The target is a STAS domain-containing protein from Sphingomonadales, possibly a single domain of it: MVVVFGESANIRAIEGIRTTLLEAFQLHDDLELDVSQVAEADLSFLQLIEAARKFAATEGKRIRLTAPATASLAALLDRAGILAGDPAGIDDFWLKGDVQ

The starting binder is a nanobody: QVQLQESGGGLVQAGGSLRLSCAASGNTSSINTMGWYRQAPGKEREFVAGITRGGIAFYADSVKGRFTISRDNAKNTVYLQMNSLKPEDTAVYYCAVSSKRLLDPKLPDIYWGQGTQVTVSS

Both chains are numbered sequentially, not by an antibody scheme. All structures and outcomes are computed predictions, with nothing measured in the lab.

The site comprises the target's first strand, Met1 to Val4, and a helix face from Gly16 to Leu27. In the binder's CDR2, Ala57 and Tyr59 pair backbone to backbone with target Val4 and Val2, while Ile56 and Phe58 lie between strand and helix. CDR3 meets the helix, and framework Lys64 forms a salt bridge with target Glu32. Each mutant is compared with its parent, the best design so far.

## Mutant 1: position 58

Phe58→Trp comes out behind in the prediction. The phenylalanine rests against target Met1, Val3 and Thr20, and the larger indole may not fit there, although the mutant cannot be placed reliably enough to tell. Phe58 stays.

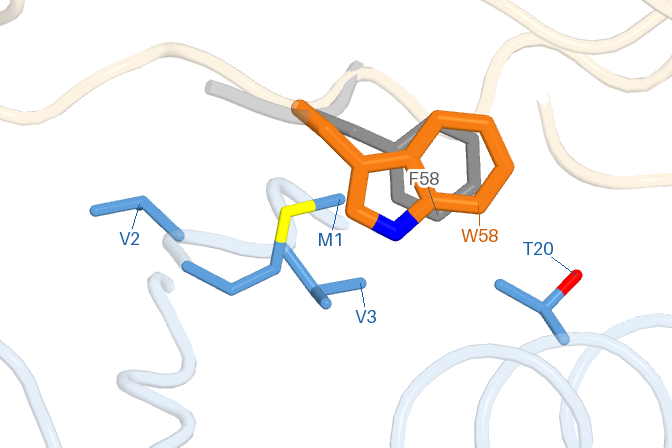
Phe58→Trp, with the old side chain in gray, the new one in orange and target Met1, Val2, Val3 and Thr20 in blue. Only one of the repeated predictions is pictured each time, with dashes for its possible hydrogen bonds; a bond that most other predictions lack is treated as absent in the text.

## Mutant 2: positions 58, 102 and 104

With Phe58→Asn + Leu102→Asn + Asp104→Tyr, predicted binding is reduced. In the parent, Leu102 covers target Glu23, Ala24 and Leu27, and Asp104 also meets Leu27. The mutant's geometry is uncertain. Making two hydrophobic contact residues polar is a plausible cost, but no mutation is isolated, and none is kept.

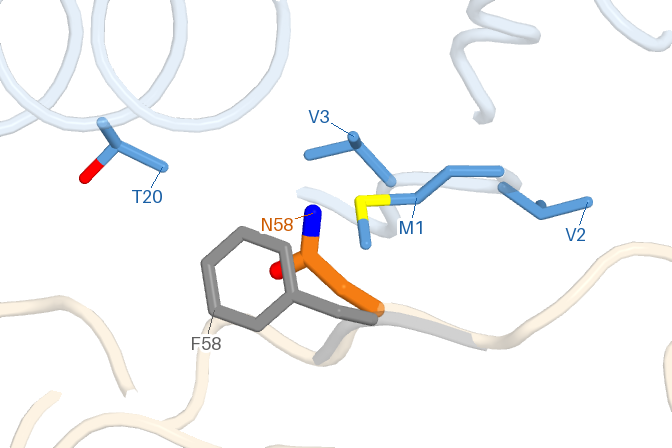
Phe58→Asn laid onto the parent's pose, beside target Met1, Val2, Val3 and Thr20.

## Mutant 3: position 56

Ile56→Phe weakens the modelled interaction and is dropped. Isoleucine nestles among target Phe5, Ile17 and Thr20, whereas the mutant has no dependable binding geometry. A rigid ring probably suits this spot less well than a branched aliphatic chain.

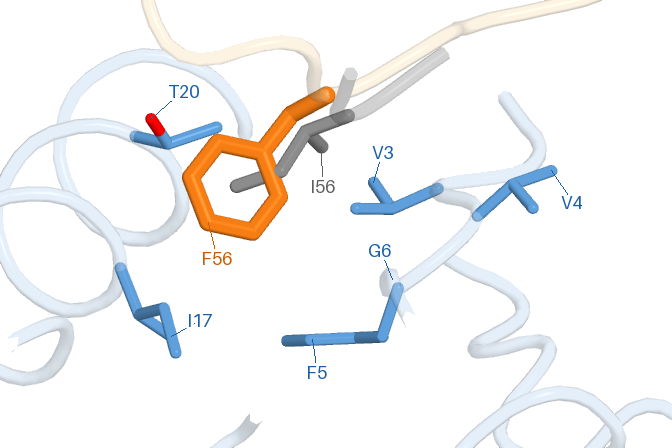
Ile56→Phe among target residues including Phe5, Ile17 and Thr20.

## Mutant 4: positions 100 and 105

Lys100→Ser + Pro105→Glu is expected to hurt, so the parent stands. Lys100 only grazes target Glu23, Pro105 has no consistent partner, and the mutant's placement is unclear, so contacts do not explain the loss. A more negative or more flexible loop could contribute.

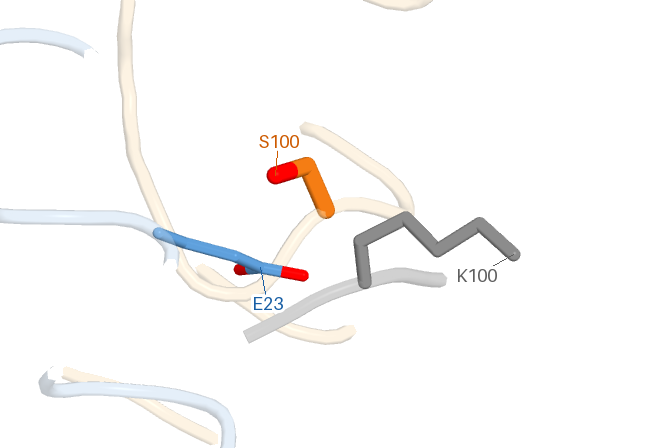
Lys100→Ser near target Glu23.

## Mutant 5: position 101

Arg101→Tyr improves predicted binding. Arginine lies against target Thr19 and Thr20. Tyrosine keeps both, extends to Gly16 and Glu23, and adds a hydrogen bond from its backbone to Glu23, although binder Phe58 loses touch with Thr20. The ring may benefit from the open helix surface that glycine leaves. This mutant becomes the parent.

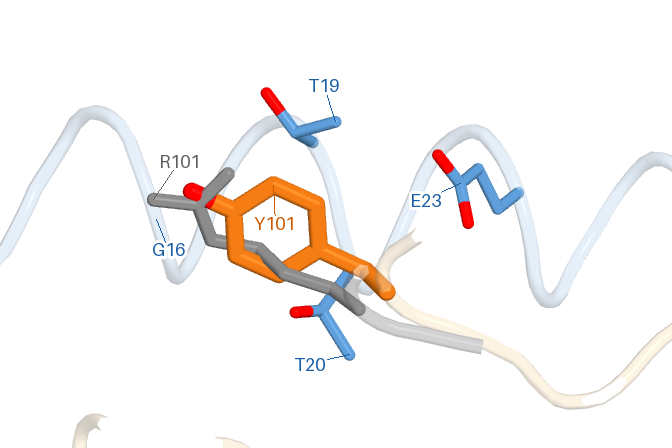
Arg101→Tyr with target Gly16, Thr19, Thr20 and Glu23.

## Mutant 6: positions 59 and 102

Tyr59→Met + Leu102→Tyr falls far behind in the prediction and is discarded. Both original residues combine packing with a backbone hydrogen bond, Tyr59 on the target's strand and Leu102 on its helix. No trustworthy arrangement emerges for the mutant. Tyrosine may be too bulky at 102, but this pair cannot separate the two effects.

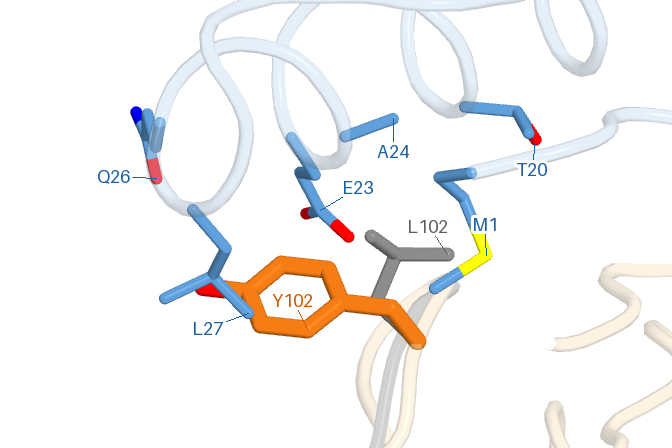
Leu102→Tyr with target residues including Glu23, Ala24 and Leu27.

## Mutant 7: positions 100, 101 and 104

The modelled interaction gets much weaker with Lys100→Arg + Tyr101→Thr + Asp104→Trp. Threonine is probably too short to span target Gly16 to Glu23 as tyrosine does, and tryptophan may crowd target Leu27. Neither idea can be checked, because the new contacts are unresolved. The parent is retained.

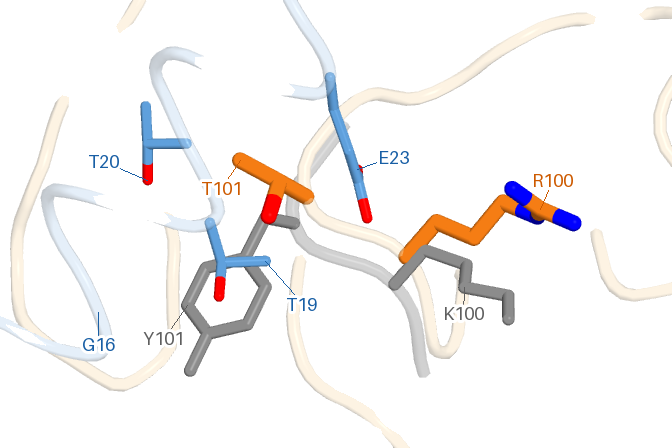
Lys100→Arg + Tyr101→Thr beside target Gly16, Thr19, Thr20 and Glu23.

## Mutant 8: position 102

Leu102→Arg on its own reduces predicted binding and is not kept. The mutant does not dock convincingly. Since leucine's partners include target Ala24 and Leu27, this spot appears to favor a nonpolar side chain over a long, charged one, despite the nearby acid Glu23.

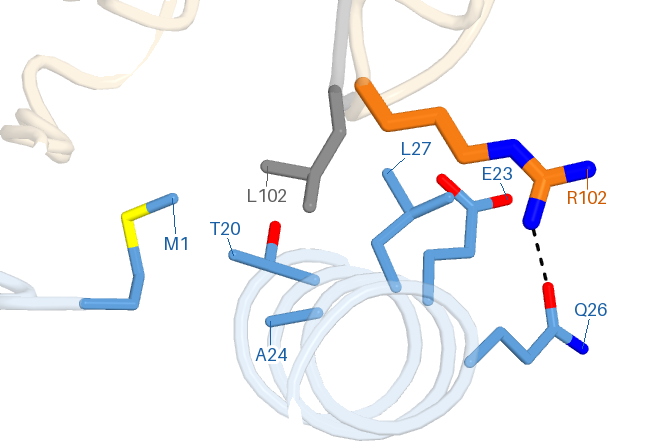
Leu102→Arg with target residues including Glu23, Ala24 and Leu27.

## Mutant 9: position 58

Phe58→Leu comes out ahead in the prediction and is carried forward. Phenylalanine touches target Met1 and Val3, and leucine only Met1, so added contact does not explain the gain. Together with the tryptophan result, it suggests that a smaller hydrophobic residue fits more easily here.

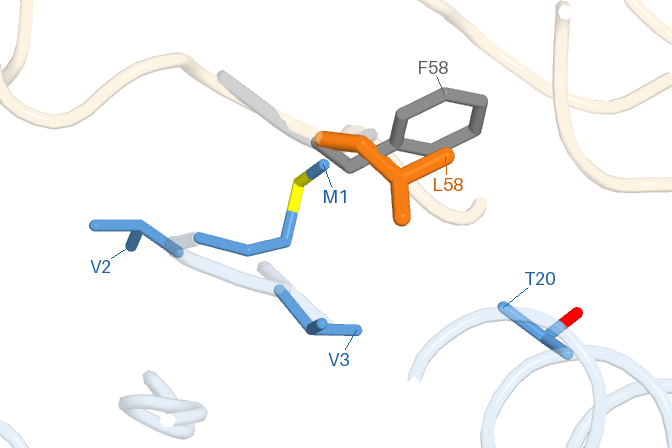
Phe58→Leu beside target Met1, Val2, Val3 and Thr20.

## Mutant 10: positions 100 and 104

Lys100→Arg + Asp104→Asn is expected to help, and both mutations enter the parent. The contacts are unchanged: residue 100 brushes target Glu23 and residue 104 rests on target Leu27. Removing a negative charge beside a hydrophobic residue, on a helix that also carries Glu23, may be favorable, but either mutation could be responsible.

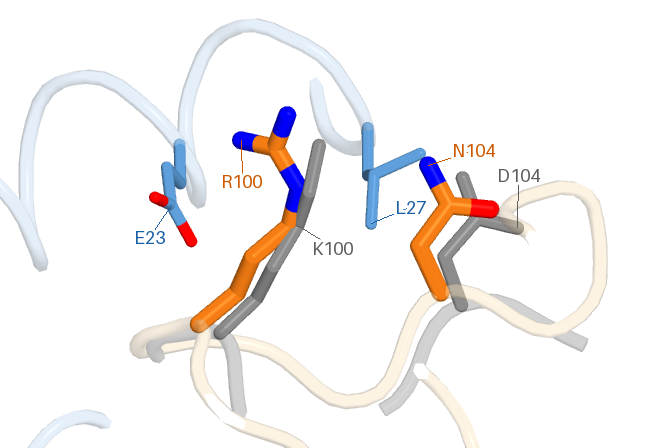
Lys100→Arg + Asp104→Asn with target Glu23 and Leu27.

## Mutant 11: positions 56, 100 and 102

Ile56→Thr + Arg100→Thr + Leu102→Arg sharply reduces predicted binding. In this parent, Leu102 reaches target Met1, Thr20, Glu23, Ala24 and Leu27. Arginine keeps only its packing against Glu23, and the backbone hydrogen bond is lost. Thr56 trades target Ile17 for Phe5, and Thr100 has no lasting contact.

Neighbouring binder residues are also affected: Tyr101 loses target Thr20 and its bond to Glu23, and Asn104 leaves Leu27. CDR3 appears to loosen from the helix, and the set is rejected.

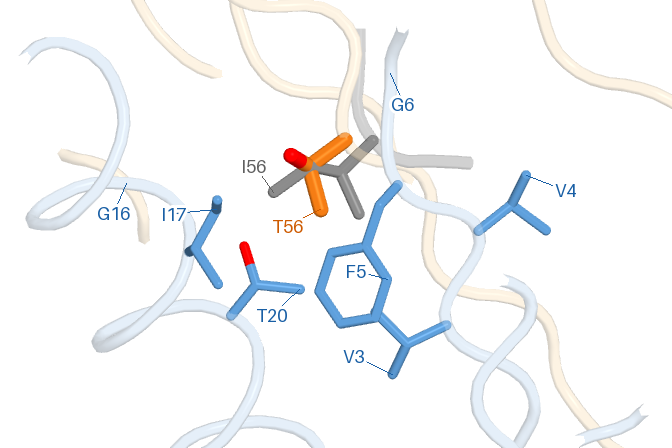
Ile56→Thr among target residues including Phe5, Ile17 and Thr20.

## Mutant 12: position 100

Arg100→Asn makes the modelled interaction weaker, so Arg100 remains. Either residue only skims target Glu23, and binder Leu58 even gains target Val3, so the contacts offer little explanation. Longer-range attraction between a positive side chain and Glu23 is one possibility.

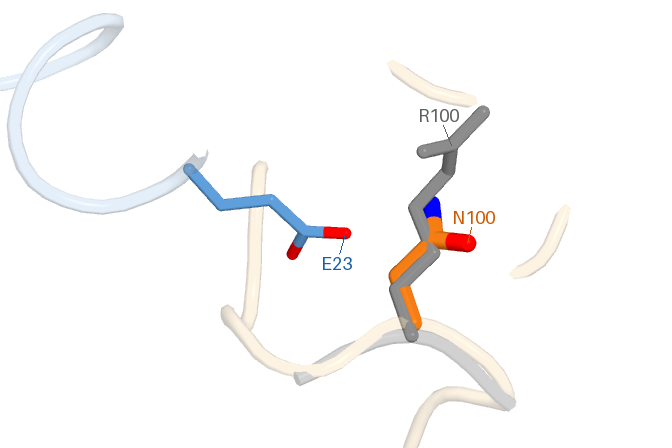
Arg100→Asn near target Glu23.

## Mutant 13: positions 57 and 58

Ala57→Ser + Leu58→Trp is expected to hurt badly and is set aside. Ala57 bonds to target Val4 through its backbone, which serine could in principle also do, and Leu58 contacts target Met1. The mutant's position on the target is uncertain. Tryptophan is the likelier cause, having already been unfavorable alone at 58.

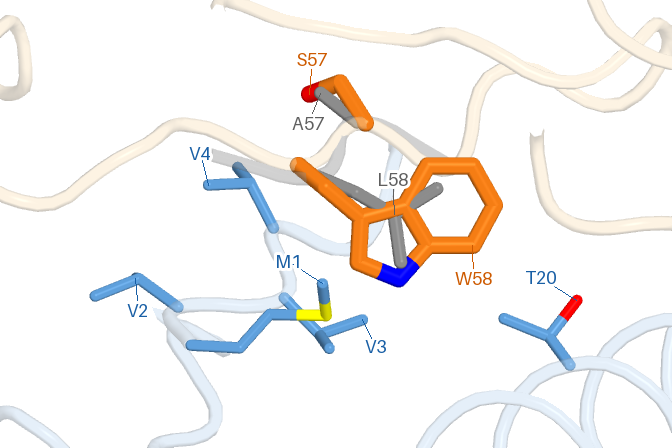
Ala57→Ser + Leu58→Trp beside target Met1 to Val4 and Thr20.

## Mutant 14: positions 56 and 57

Ile56→Thr + Ala57→Phe trails the parent in the prediction. Phe57 preserves the backbone bond to target Val4 and adds packing there, but Thr56 makes only glancing contacts where isoleucine sat against target Ile17 and Thr20. Binder Leu58 shifts from target Met1 to Val3, and Lys64 from target Glu32 to Asp34. Lost hydrophobic packing at 56 may outweigh any gain at 57. Neither mutation is kept.

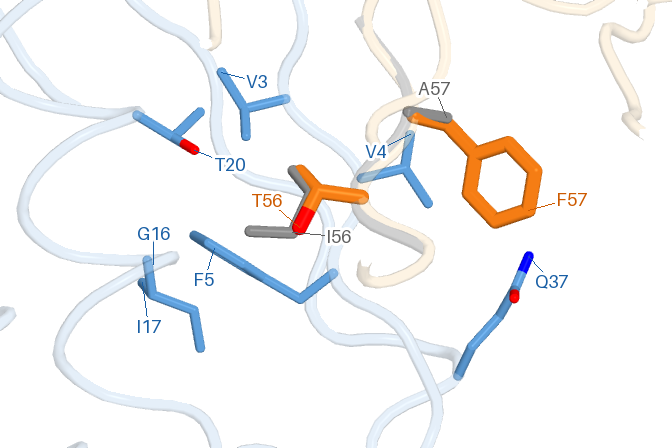
Ile56→Thr + Ala57→Phe with target residues including Val4, Ile17 and Thr20.

## Mutant 15: positions 54, 101 and 102

With Gly54→Asp + Tyr101→Arg + Leu102→Val, the modelled interaction gets stronger, and all three are adopted. The restored Arg101 lies along target Gly16, Thr19 and Thr20, and now hydrogen-bonds to Thr20 and the Gly16 backbone. Val102 touches only target Glu23 and Ala24, but both 101 and 102 keep their backbone bonds to Glu23. Asp54 has no persistent partner.

Elsewhere, binder Leu58 gains target Thr20, and Lys64 switches from target Glu32 to Asp34. Tyrosine was earlier preferred at 101, so arginine's value may depend on its neighbours, though no single mutation can be credited.

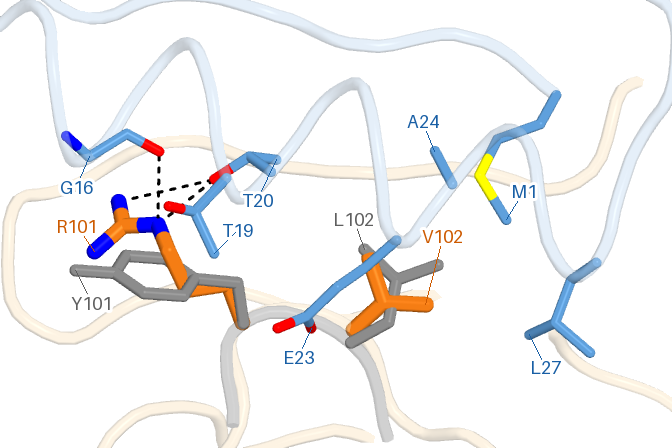
Tyr101→Arg + Leu102→Val with target residues including Gly16, Thr20, Glu23 and Ala24.

## Mutant 16: position 59

Tyr59→Met leaves predicted binding essentially unchanged, and the parent is retained. Methionine loses the packing against target Val4 but keeps the backbone bond to Val2. Binder Val102 gains target Leu27, and Lys64 returns to target Glu32. The backbone seems to matter more than the ring here, which points to Leu102→Tyr as the main liability in mutant 6, albeit in a different parent.

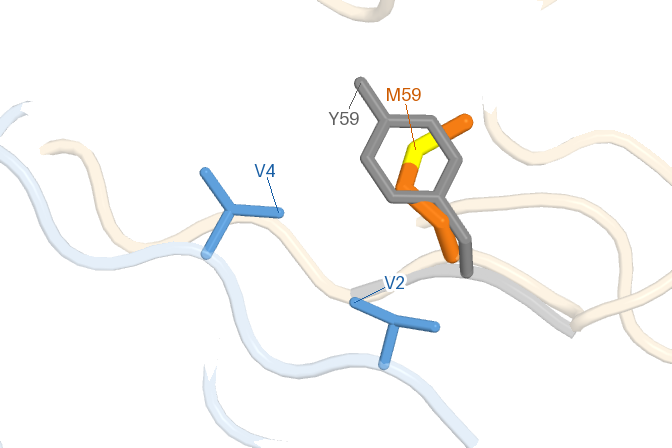
Tyr59→Met beside target Val2 and Val4.

## The resulting design

The best design overall is mutant 15: QVQLQESGGGLVQAGGSLRLSCAASGNTSSINTMGWYRQAPGKEREFVAGITRDGIALYADSVKGRFTISRDNAKNTVYLQMNSLKPEDTAVYYCAVSSRRVLNPKLPDIYWGQGTQVTVSS

It carries Gly54→Asp + Phe58→Leu + Lys100→Arg + Leu102→Val + Asp104→Asn. It comes out far ahead of the starting nanobody in the prediction, with a confidently modelled interface.

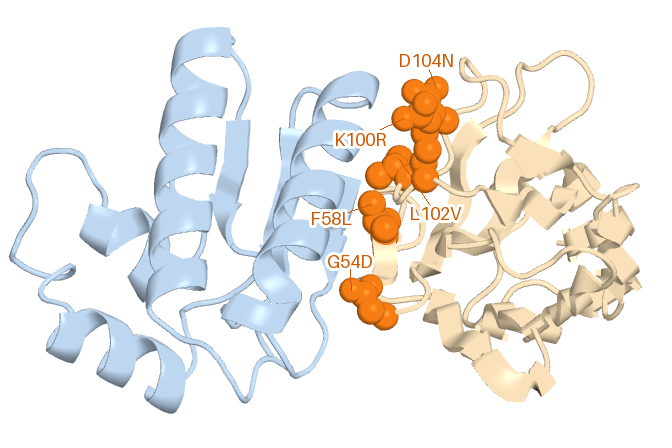
The final complex, with the target in pale blue, the binder in pale orange and side chains that differ from the start as orange spheres.

The predictions favor a binder that pairs with the target's first strand through the backbone of positions 57 and 59, with aliphatic side chains alongside: isoleucine at 56 and leucine at 58. Framework Phe47 and Lys64 add packing against target Met1 and a salt bridge to Glu32 or Asp34, respectively.

On the helix, they favor backbone bonds from binder 101 and 102 to target Glu23, a side chain at 101 long enough to reach target Gly16 (tyrosine or arginine, depending on context), and leucine or valine at 102. Arginine at 100 with neutral asparagine at 104 suits the rim.

The clearest things to avoid are larger aromatics at 56 and 58, arginine at 102, and loss of the positive residue at 100. Small polar residues at 56, 58, 101 or 102 and aromatics at 102 or 104 are also predicted to fare poorly, though that evidence comes only from combined mutations.